# Editing a minibinder against a GNAT family acetyltransferase

The starting design was a 72-residue minibinder that sat against a strand and neighbouring helices of its target, a GNAT family acetyltransferase from Alphaproteobacteria. All structures and binding effects were computed rather than measured.

Target sequence: MSPDTDIIAATVDDASAVVSLWKACGLVVDYNPPMADFLRAVEQPSSTVLLAYEGDELVGSVMVGDDGHRAWIYYLATDPAHQRSGIGQRLVAAAEAWAAARGARKIQLMIRPSNHPVKDFYLATGYSETPRLVMAKWLDKEMTNQQIKDRN

Starting design: MDLIFNLNSPDDLDALEALAAETDDSDAKAAAKAMRLYFSASDSSKREIFYRMLRRYERRLRKKGFAFEVRQ

Predicted structure:
């Protein structure tokens, strides 16, 4: 049977499955706690995490948010065993539909310059590169102290 | 409690969201949000995405014993 990939907006009950997927995809870093990021994205009205299921198996996820100006994609993840099955394209299409239904006119994401495969994926789905300098500042003292320590 | 998500009756959305909130169930609340997205979608392919979301929430809620239905 053709895989009937269902897309659903996550609830808090999906948290452990999603965090496990993110870990398996290498998307978890020490300074961004994944459970807190997931719960915040699901609980705020301006964001969601969309999940791709094949039957009862979670095979992909994407976080999408609307900051009042633009929609943004974060944490696009596909189960490594399903990488070439079109799940990523389906998740991105669902994120676009979610954003458009909320009135967003443009959706964006950030890609490390060296990540050519991800850049090629988005180019193939109709995205264009729009170069920008991204400036960042930590707002919490623990991460600010880590930044000072790393300079020394 | 019966939760009937009638896709031909957008005027019922506010009342349905309130009923979903009274359940205090996360899937019921998410289903009400998906129904609002369904009515806000700009074309039929986007509506189909939200319709399929509603059908999956329907299955989850029925497994939990809710009298939940999506009607077209």
């Amino acid at each position: 049977m053709s895989p009937d990939t269902d897309i659903i907006a996550a609830t808090v009950d999906d948290a452990s499955a999603v965090v496990s997927l993110w870990k398996a995809c290498g998307l978890v870093v020490d300074y961004n706690p994944p459970m807190a990021d997931f719960l915040r994205a699901v609980e705020q009205p301006s964001s969601t995490v969309l999940l791709a299921y094949e039957g009862d198996e979670l095979v992909g996820s994407v976080m999408v948010g609307d900051d009042g100006h633009r929609a943004w994609i974060y944490y696009l993840a596909t189960d490594p065993a399903h990488q070439r099955s079109g799940i990523g394209q389906r998740l991105v299409a669902a994120a676009e539909a979610w954003a458009a239904a909320r009135g967003a006119r443009k959706i964006q994401l950030m890609i490390r310059p060296s990540n050519h495969p991800v850049k090629d994926f988005y180019l193939a789905t109709g995205y264009s590169e729009t170069p920008r300098l991204v400036m960042a500042k930590w707002l919490d003292k623990e991460m600010t102290n880590q930044q000072i320590k790393d300079r020394n | 409690m019966d939760l009937i998500f009638n896709l031909n009756s957008p005027d019922d959305l506010d009342a349905l969201e309130a009923l979903a909130a009274e359940t205090d169930d996360s899937d019921a609340k998410a289903a009400a949000k998906a129904m609002r997205l369904y009515f806000s979608a700009s074309d039929s392919s986007k509506r189909e995405i939200f319709y399929r979301m509603l059908r999956r929430y329907e299955r989850r809620l029925r497994k939990k014993g809710f009298a939940f239905e999506v009607r077209q």

Binder helix 3 supplied most of the interface. Its K46, I49 and F50, with L37 and S40 from helix 2, covered a nonpolar helical patch formed by target A94, A97, W98 and A101. Binder M53, R56, Y57 and R60 gathered around I8 on the target strand, and binder arginines formed salt bridges with target D6, D14 and D56. Binder S26 rested on target T11 and hydrogen-bonded to target D13.

Round 1. D27E/K33E against the starting design gave a large predicted binding advantage to the starting design, which was retained. Binder D27 had grazed target T11, and binder K33 had held no steady contact. The variant could not be placed reliably. Added negative charge may have suited this acidic surface poorly, but neither edit was tested alone.

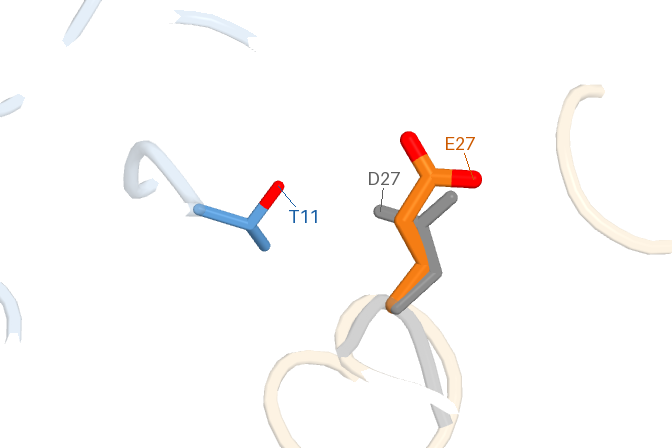
D27E is shown near target T11, with the old side chain gray, the new one orange and the target residue blue. The close-ups each come from a single predicted structure, whose polar contacts are dashed; only those that persist from model to model count as bonds in the text.

Round 2. N6D/K46H was predicted to leave the binder better able to bind, and the variant became the current lead. Binder position 6, in strand 1, had no steady contact before or after. In helix 3, histidine lay against target A97 as lysine had. A compact, mostly neutral ring may suit that small nonpolar residue better, although its contribution was not separated from that of N6D.

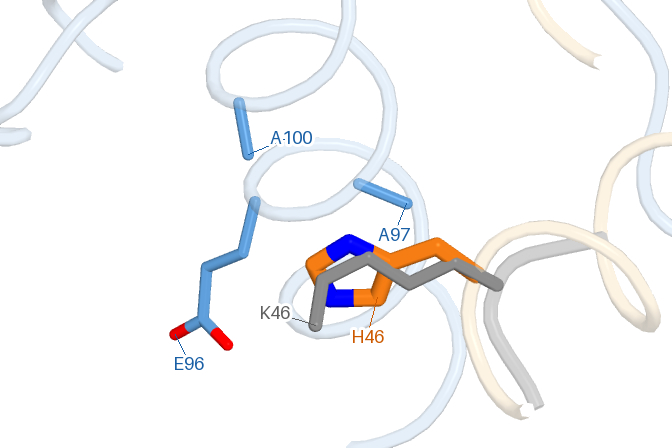
K46H is shown with target E96, A97 and A100.

Round 3. According to the model, R52V/K63R likely diminished binding, and both edits were dropped. In the current lead, binder R52 lay near the like-charged target R90, whereas valine rested on target D6. Binder position 63 kept its salt bridge to target D56, and binder R56 gained one to the same residue. These apparently favorable changes did not explain the loss.

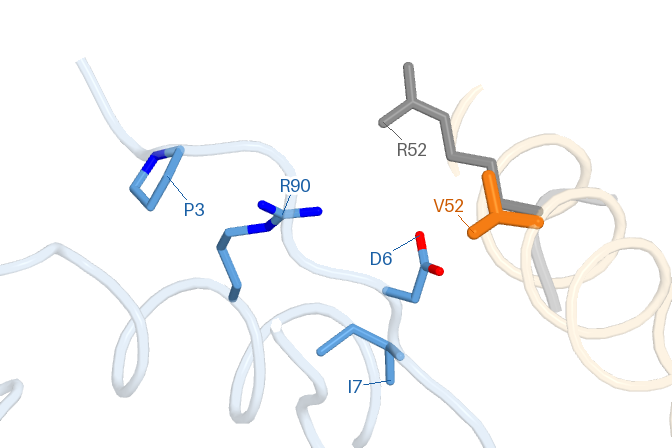
R52V is shown with target P3, D6, I7 and R90.

Round 4. D25E/S26P against the current lead gave the predicted advantage to the variant, which was carried forward. Proline gave up the serine's hydrogen bond to target D13 but touched target V12 as well as T11. Binder E25, in the preceding loop, approached the like-charged target D13, while binder K64 gained a salt bridge to that aspartate. Proline may have steadied the start of helix 2 while adding nonpolar contact, though the edits were not separated.

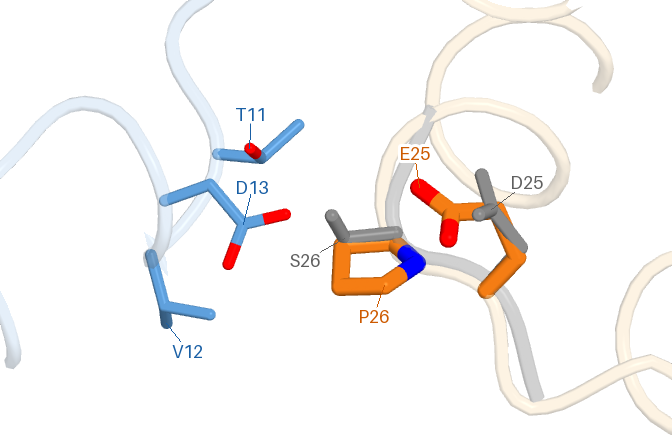
S26P and D25E are shown with target T11, V12 and D13.

Round 5. D27E/R56A/Y57H was expected to leave the binder better able to bind, and all three edits were kept. Binder D27 had been near the like-charged target D13, whereas glutamate brushed target I8 and T11. Alanine at binder position 56 still touched target D6 but lost the salt bridge to it, the contacts with target I8 and Y53, and a hydrogen bond to the target G55 backbone. Binder H57 preserved the tyrosine's contact with target I8 and backbone hydrogen bond to target A9, and also lay against A9. Elsewhere, binder L37 shifted from target A101 to W98, binder I49 reached target A93, and binder K64 lost its salt bridge. Smaller side chains may have let helix 3 settle differently, but no single edit could be credited.

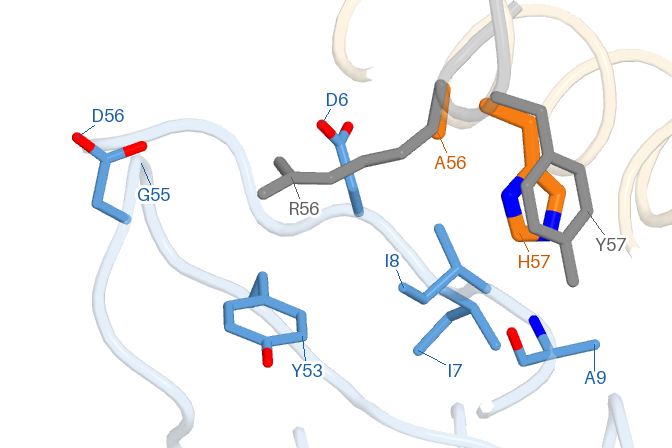
R56A and Y57H are shown with target D6, I7, I8, A9, Y53, G55 and D56.

Round 6. The model indicated that H57Y likely had little effect on binding, so histidine stayed. Both rings touched target I8 and hydrogen-bonded to the target A9 backbone, which may explain the tie. With tyrosine, binder R60 lost its salt bridge to target D14 and binder E27 approached that acidic residue, while binder L37 regained target A101.

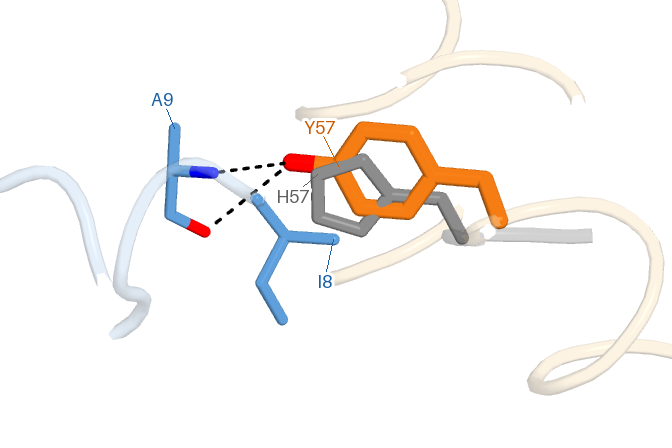
H57Y is shown with target I8 and A9.

Round 7. S42T against the current lead was a tie in predicted binding, and the edit was not kept. Serine and threonine in this binder loop both only skimmed target A100, so the added methyl group apparently found little to engage.

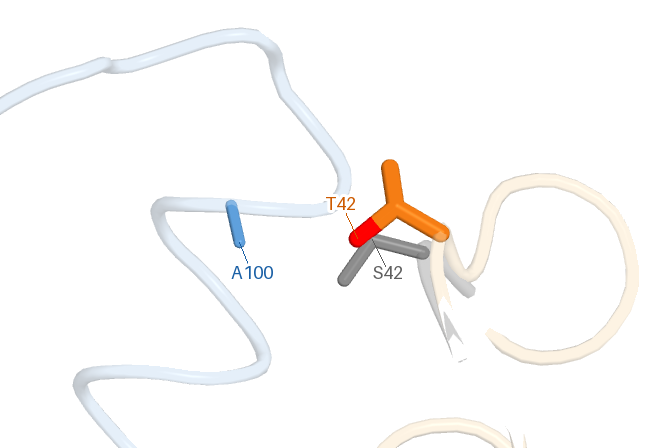
S42T is shown with target A100.

Round 8. S45E/A67D was predicted to leave the binder about as able to bind as before, and was set aside. Neither binder position, in helix 3 and a loop respectively, held a steady contact before or after. Binder K33 gained a hydrogen bond to the target V42 backbone and binder K64 a salt bridge to target D13, without evident benefit.

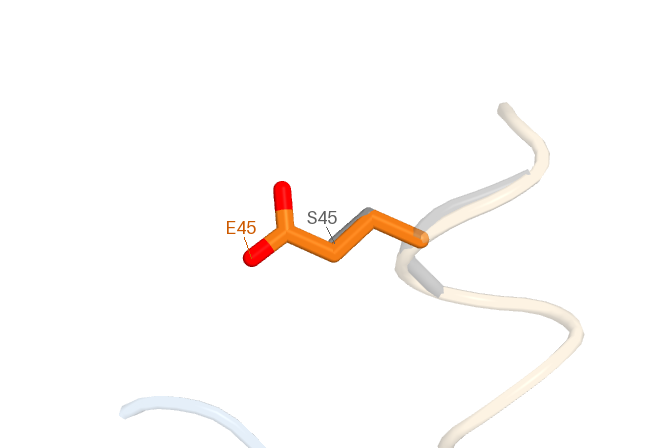
S45E is shown with no target residue close enough to draw.

Round 9. By the model's account, S40R/H57Y likely made little difference to binding, and the current lead stood. Arginine rested on target A101 as serine had, gaining no charged partner. Tyrosine again kept the hydrogen bond to the target A9 backbone, and binder R60 again lost its salt bridge to target D14. Binder L37 exchanged target W98 for A101.

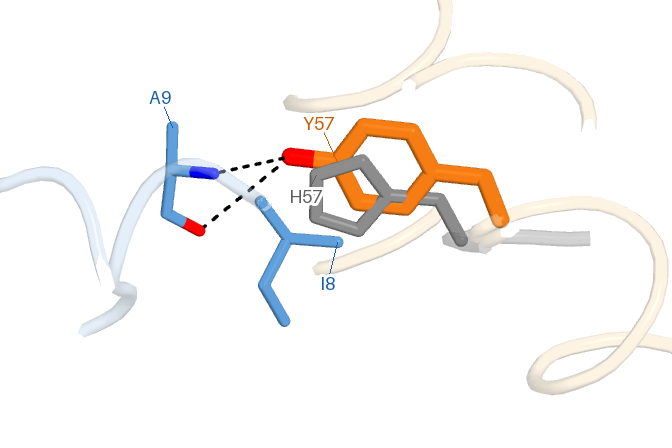
H57Y is shown beside target I8 and A9.

Round 10. E25Q/H57R/R60M against the current lead left a large predicted advantage with the lead, and was discarded. Glutamine removed a like charge near target D13, and arginine kept the contact with target I8 and the bond to the target A9 backbone. Methionine still covered target I8 and Y53 but could not pair with target D14. Binder P26 and L37 lost target T11 and W98 respectively, while binder K33 reached target A9 and A10. The same salt bridge had vanished harmlessly in rounds 6 and 9, so its loss alone seemed an insufficient explanation.

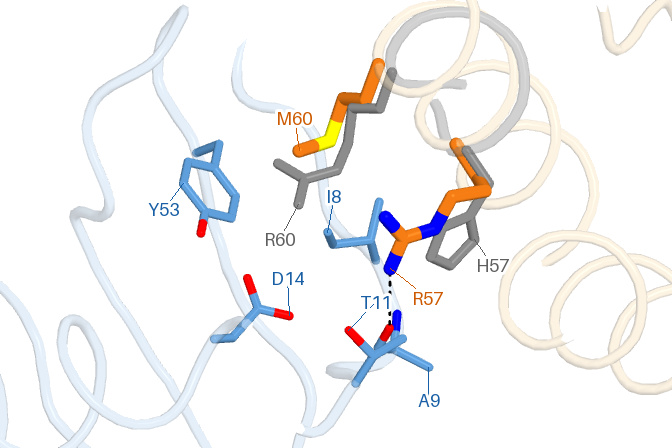
H57R and R60M are shown with target I8, A9, T11, D14 and Y53.

Round 11. M35I was predicted to leave the binder better able to bind, and was adopted. Neither side chain at this helix 2 position made steady contact with the target, so the contacts did not explain the gain. Isoleucine may have improved the binder's own packing.

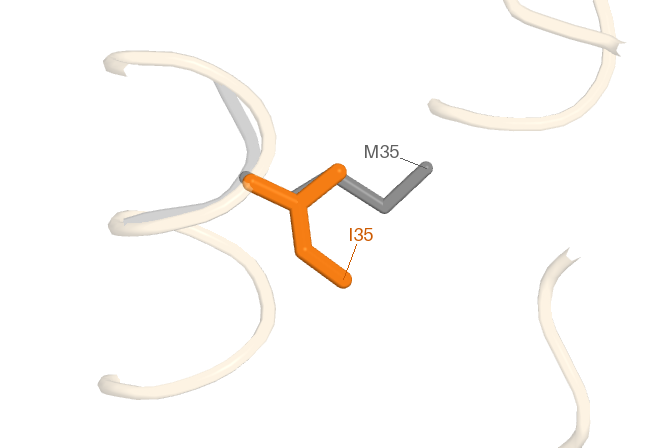
M35I is shown with no target residue within drawing range.

Round 12. The model suggested that E25L/H46R likely diminished binding greatly, and the pair was rejected. Leucine removed the like charge near target D13 but found no steady contact. Arginine touched target A100 in addition to A97. A long cationic side chain may fit this alanine patch poorly, consistent with round 2, but the loss of binder E25 could also have been responsible.

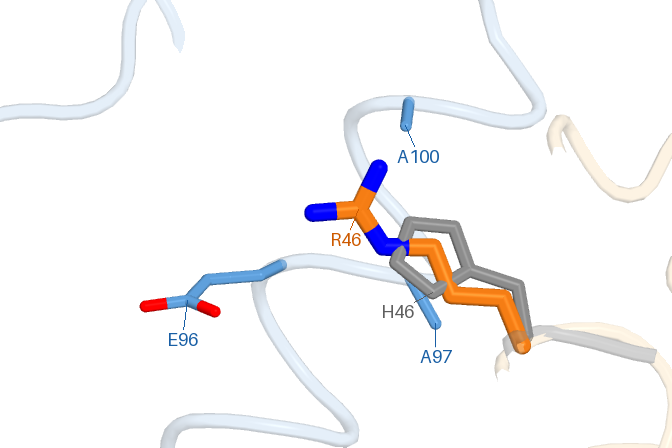
H46R is shown with target E96, A97 and A100.

Round 13. For E25W/F50T against the current lead, predicted binding strongly favored the lead, which was retained. Binder W25 made no steady contact. Binder F50 had spanned target A97, W98 and A101, whereas threonine scarcely reached A97. Binder L37 and I49 picked up target A101 and A97 respectively, but binder M53 lost target I8. Removing the aromatic ring probably left the nonpolar patch poorly covered, although F50T was not tested alone.

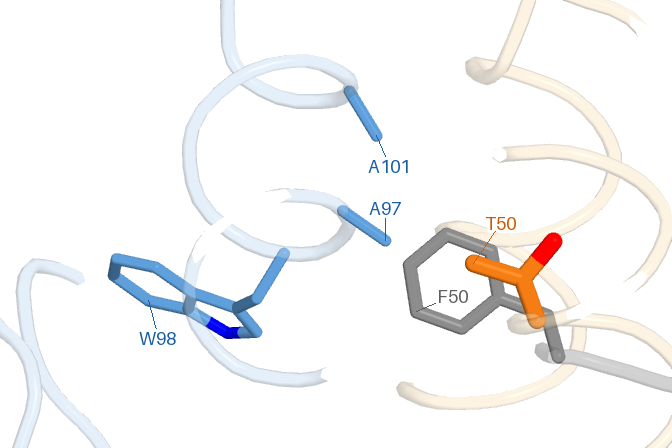
F50T is shown with target A97, W98 and A101.

Round 14. S40A/S42T/R71V was expected to leave the binder less able to bind, and was not kept. Binder A40 sat more fully on target A101 than serine had, binder T42 lost a glancing contact with target A100, and binder position 71 in strand 2 remained without a steady partner. These small changes did not account for the decline, and S42T alone had been neutral.

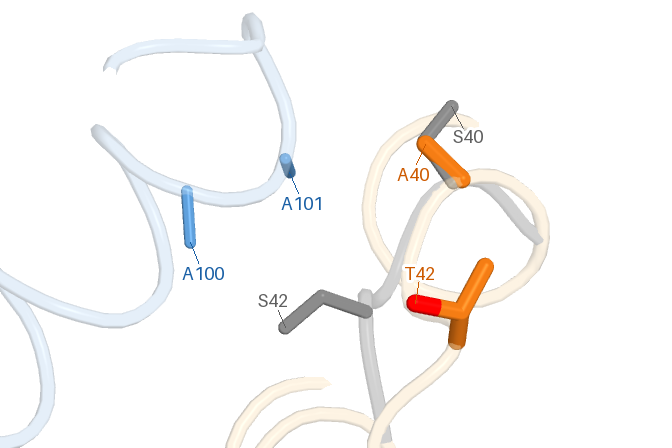
S40A and S42T are shown with target A100 and A101.

Round 15. According to the model, A30V/H46Y/R60L likely weakened binding severely, and the edits were dropped. Binder A30 had lightly touched target A9 and T11, binder H46 had rested on target A97, and binder R60 had engaged target I8, Y53 and D14. No reliable placement emerged for the variant, so crowding by the larger valine or tyrosine and loss of the arginine's charge remained only possible causes.

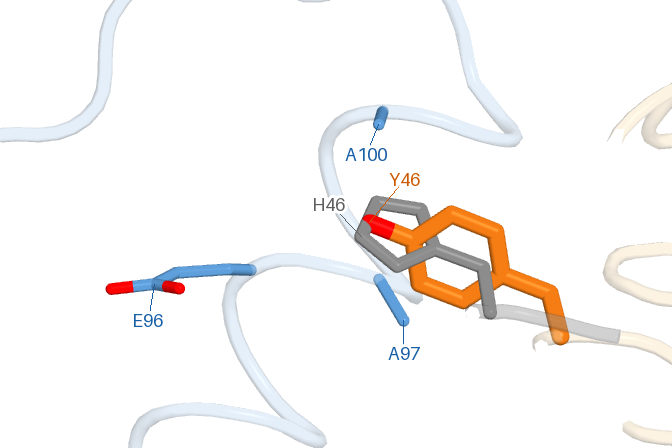
H46Y is shown with target E96, A97 and A100, with the variant laid onto the earlier design's pose.

Round 16. A30Q/S40I against the current lead ended in a predicted tie, and the lead was unchanged. Where both earlier side chains had made only light contact, glutamine lay on target A9 and hydrogen-bonded to the target A10 backbone, and isoleucine covered target A101. Binder L37 lost target W98, which may have offset these gains.

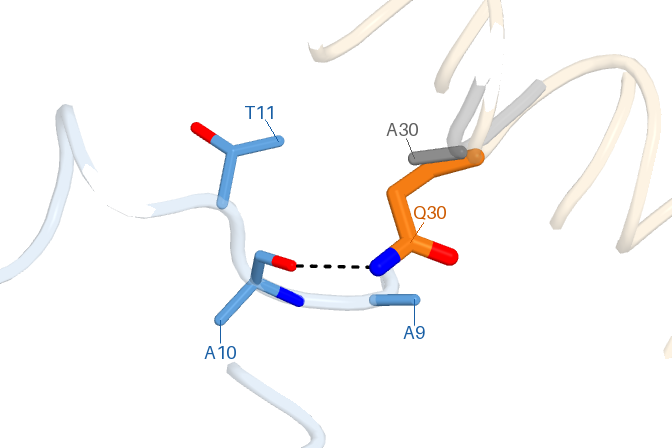
A30Q is shown with target A9, A10 and T11.

The best design was the round 11 variant, carrying N6D/D25E/S26P/D27E/M35I/K46H/R56A/Y57H. It was predicted to bind far better than the start, and its interface was modelled with confidence.

Final design: MDLIFDLNSPDDLDALEALAAETDEPEAKAAAKAIRLYFSASDSSHREIFYRMLRAHERRLRKKGFAFEVRQ

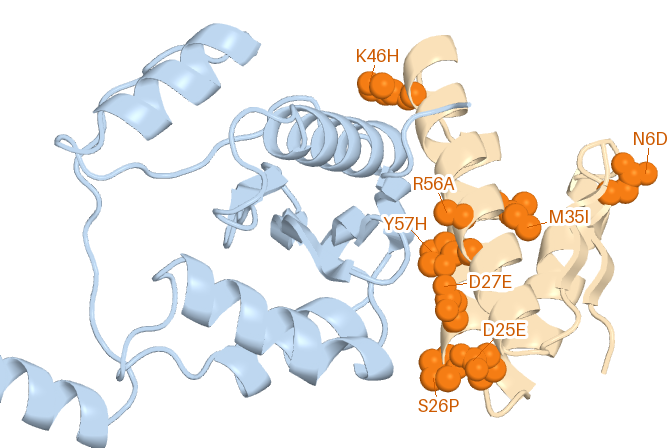
The final complex is shown with the target pale blue, the binder pale orange and the side chains that differ from the start as orange spheres.

Overall, the predictions favored nonpolar coverage of the target helix from A93 to A101, supplied by an aromatic binder F50, aliphatic L37 and I49, and a compact H46. Along target residues D6 to A9, they favored a nonpolar binder M53, a small residue at position 56, and histidine or tyrosine at 57 to hydrogen-bond to the backbone. Binder P26 covered target T11, and basic binder R59, R60 and K63 paired with target D6, D14 and D56 respectively. Isoleucine was preferred to methionine at binder position 35 despite making no steady contact.

The predictions disfavored variants that shrank binder F50, put arginine or tyrosine at 46, made R52 or R60 nonpolar, replaced E25 with an uncharged residue, or reversed the charge of K33. Each of these came with other edits, so they are changes to treat with caution rather than isolated causes.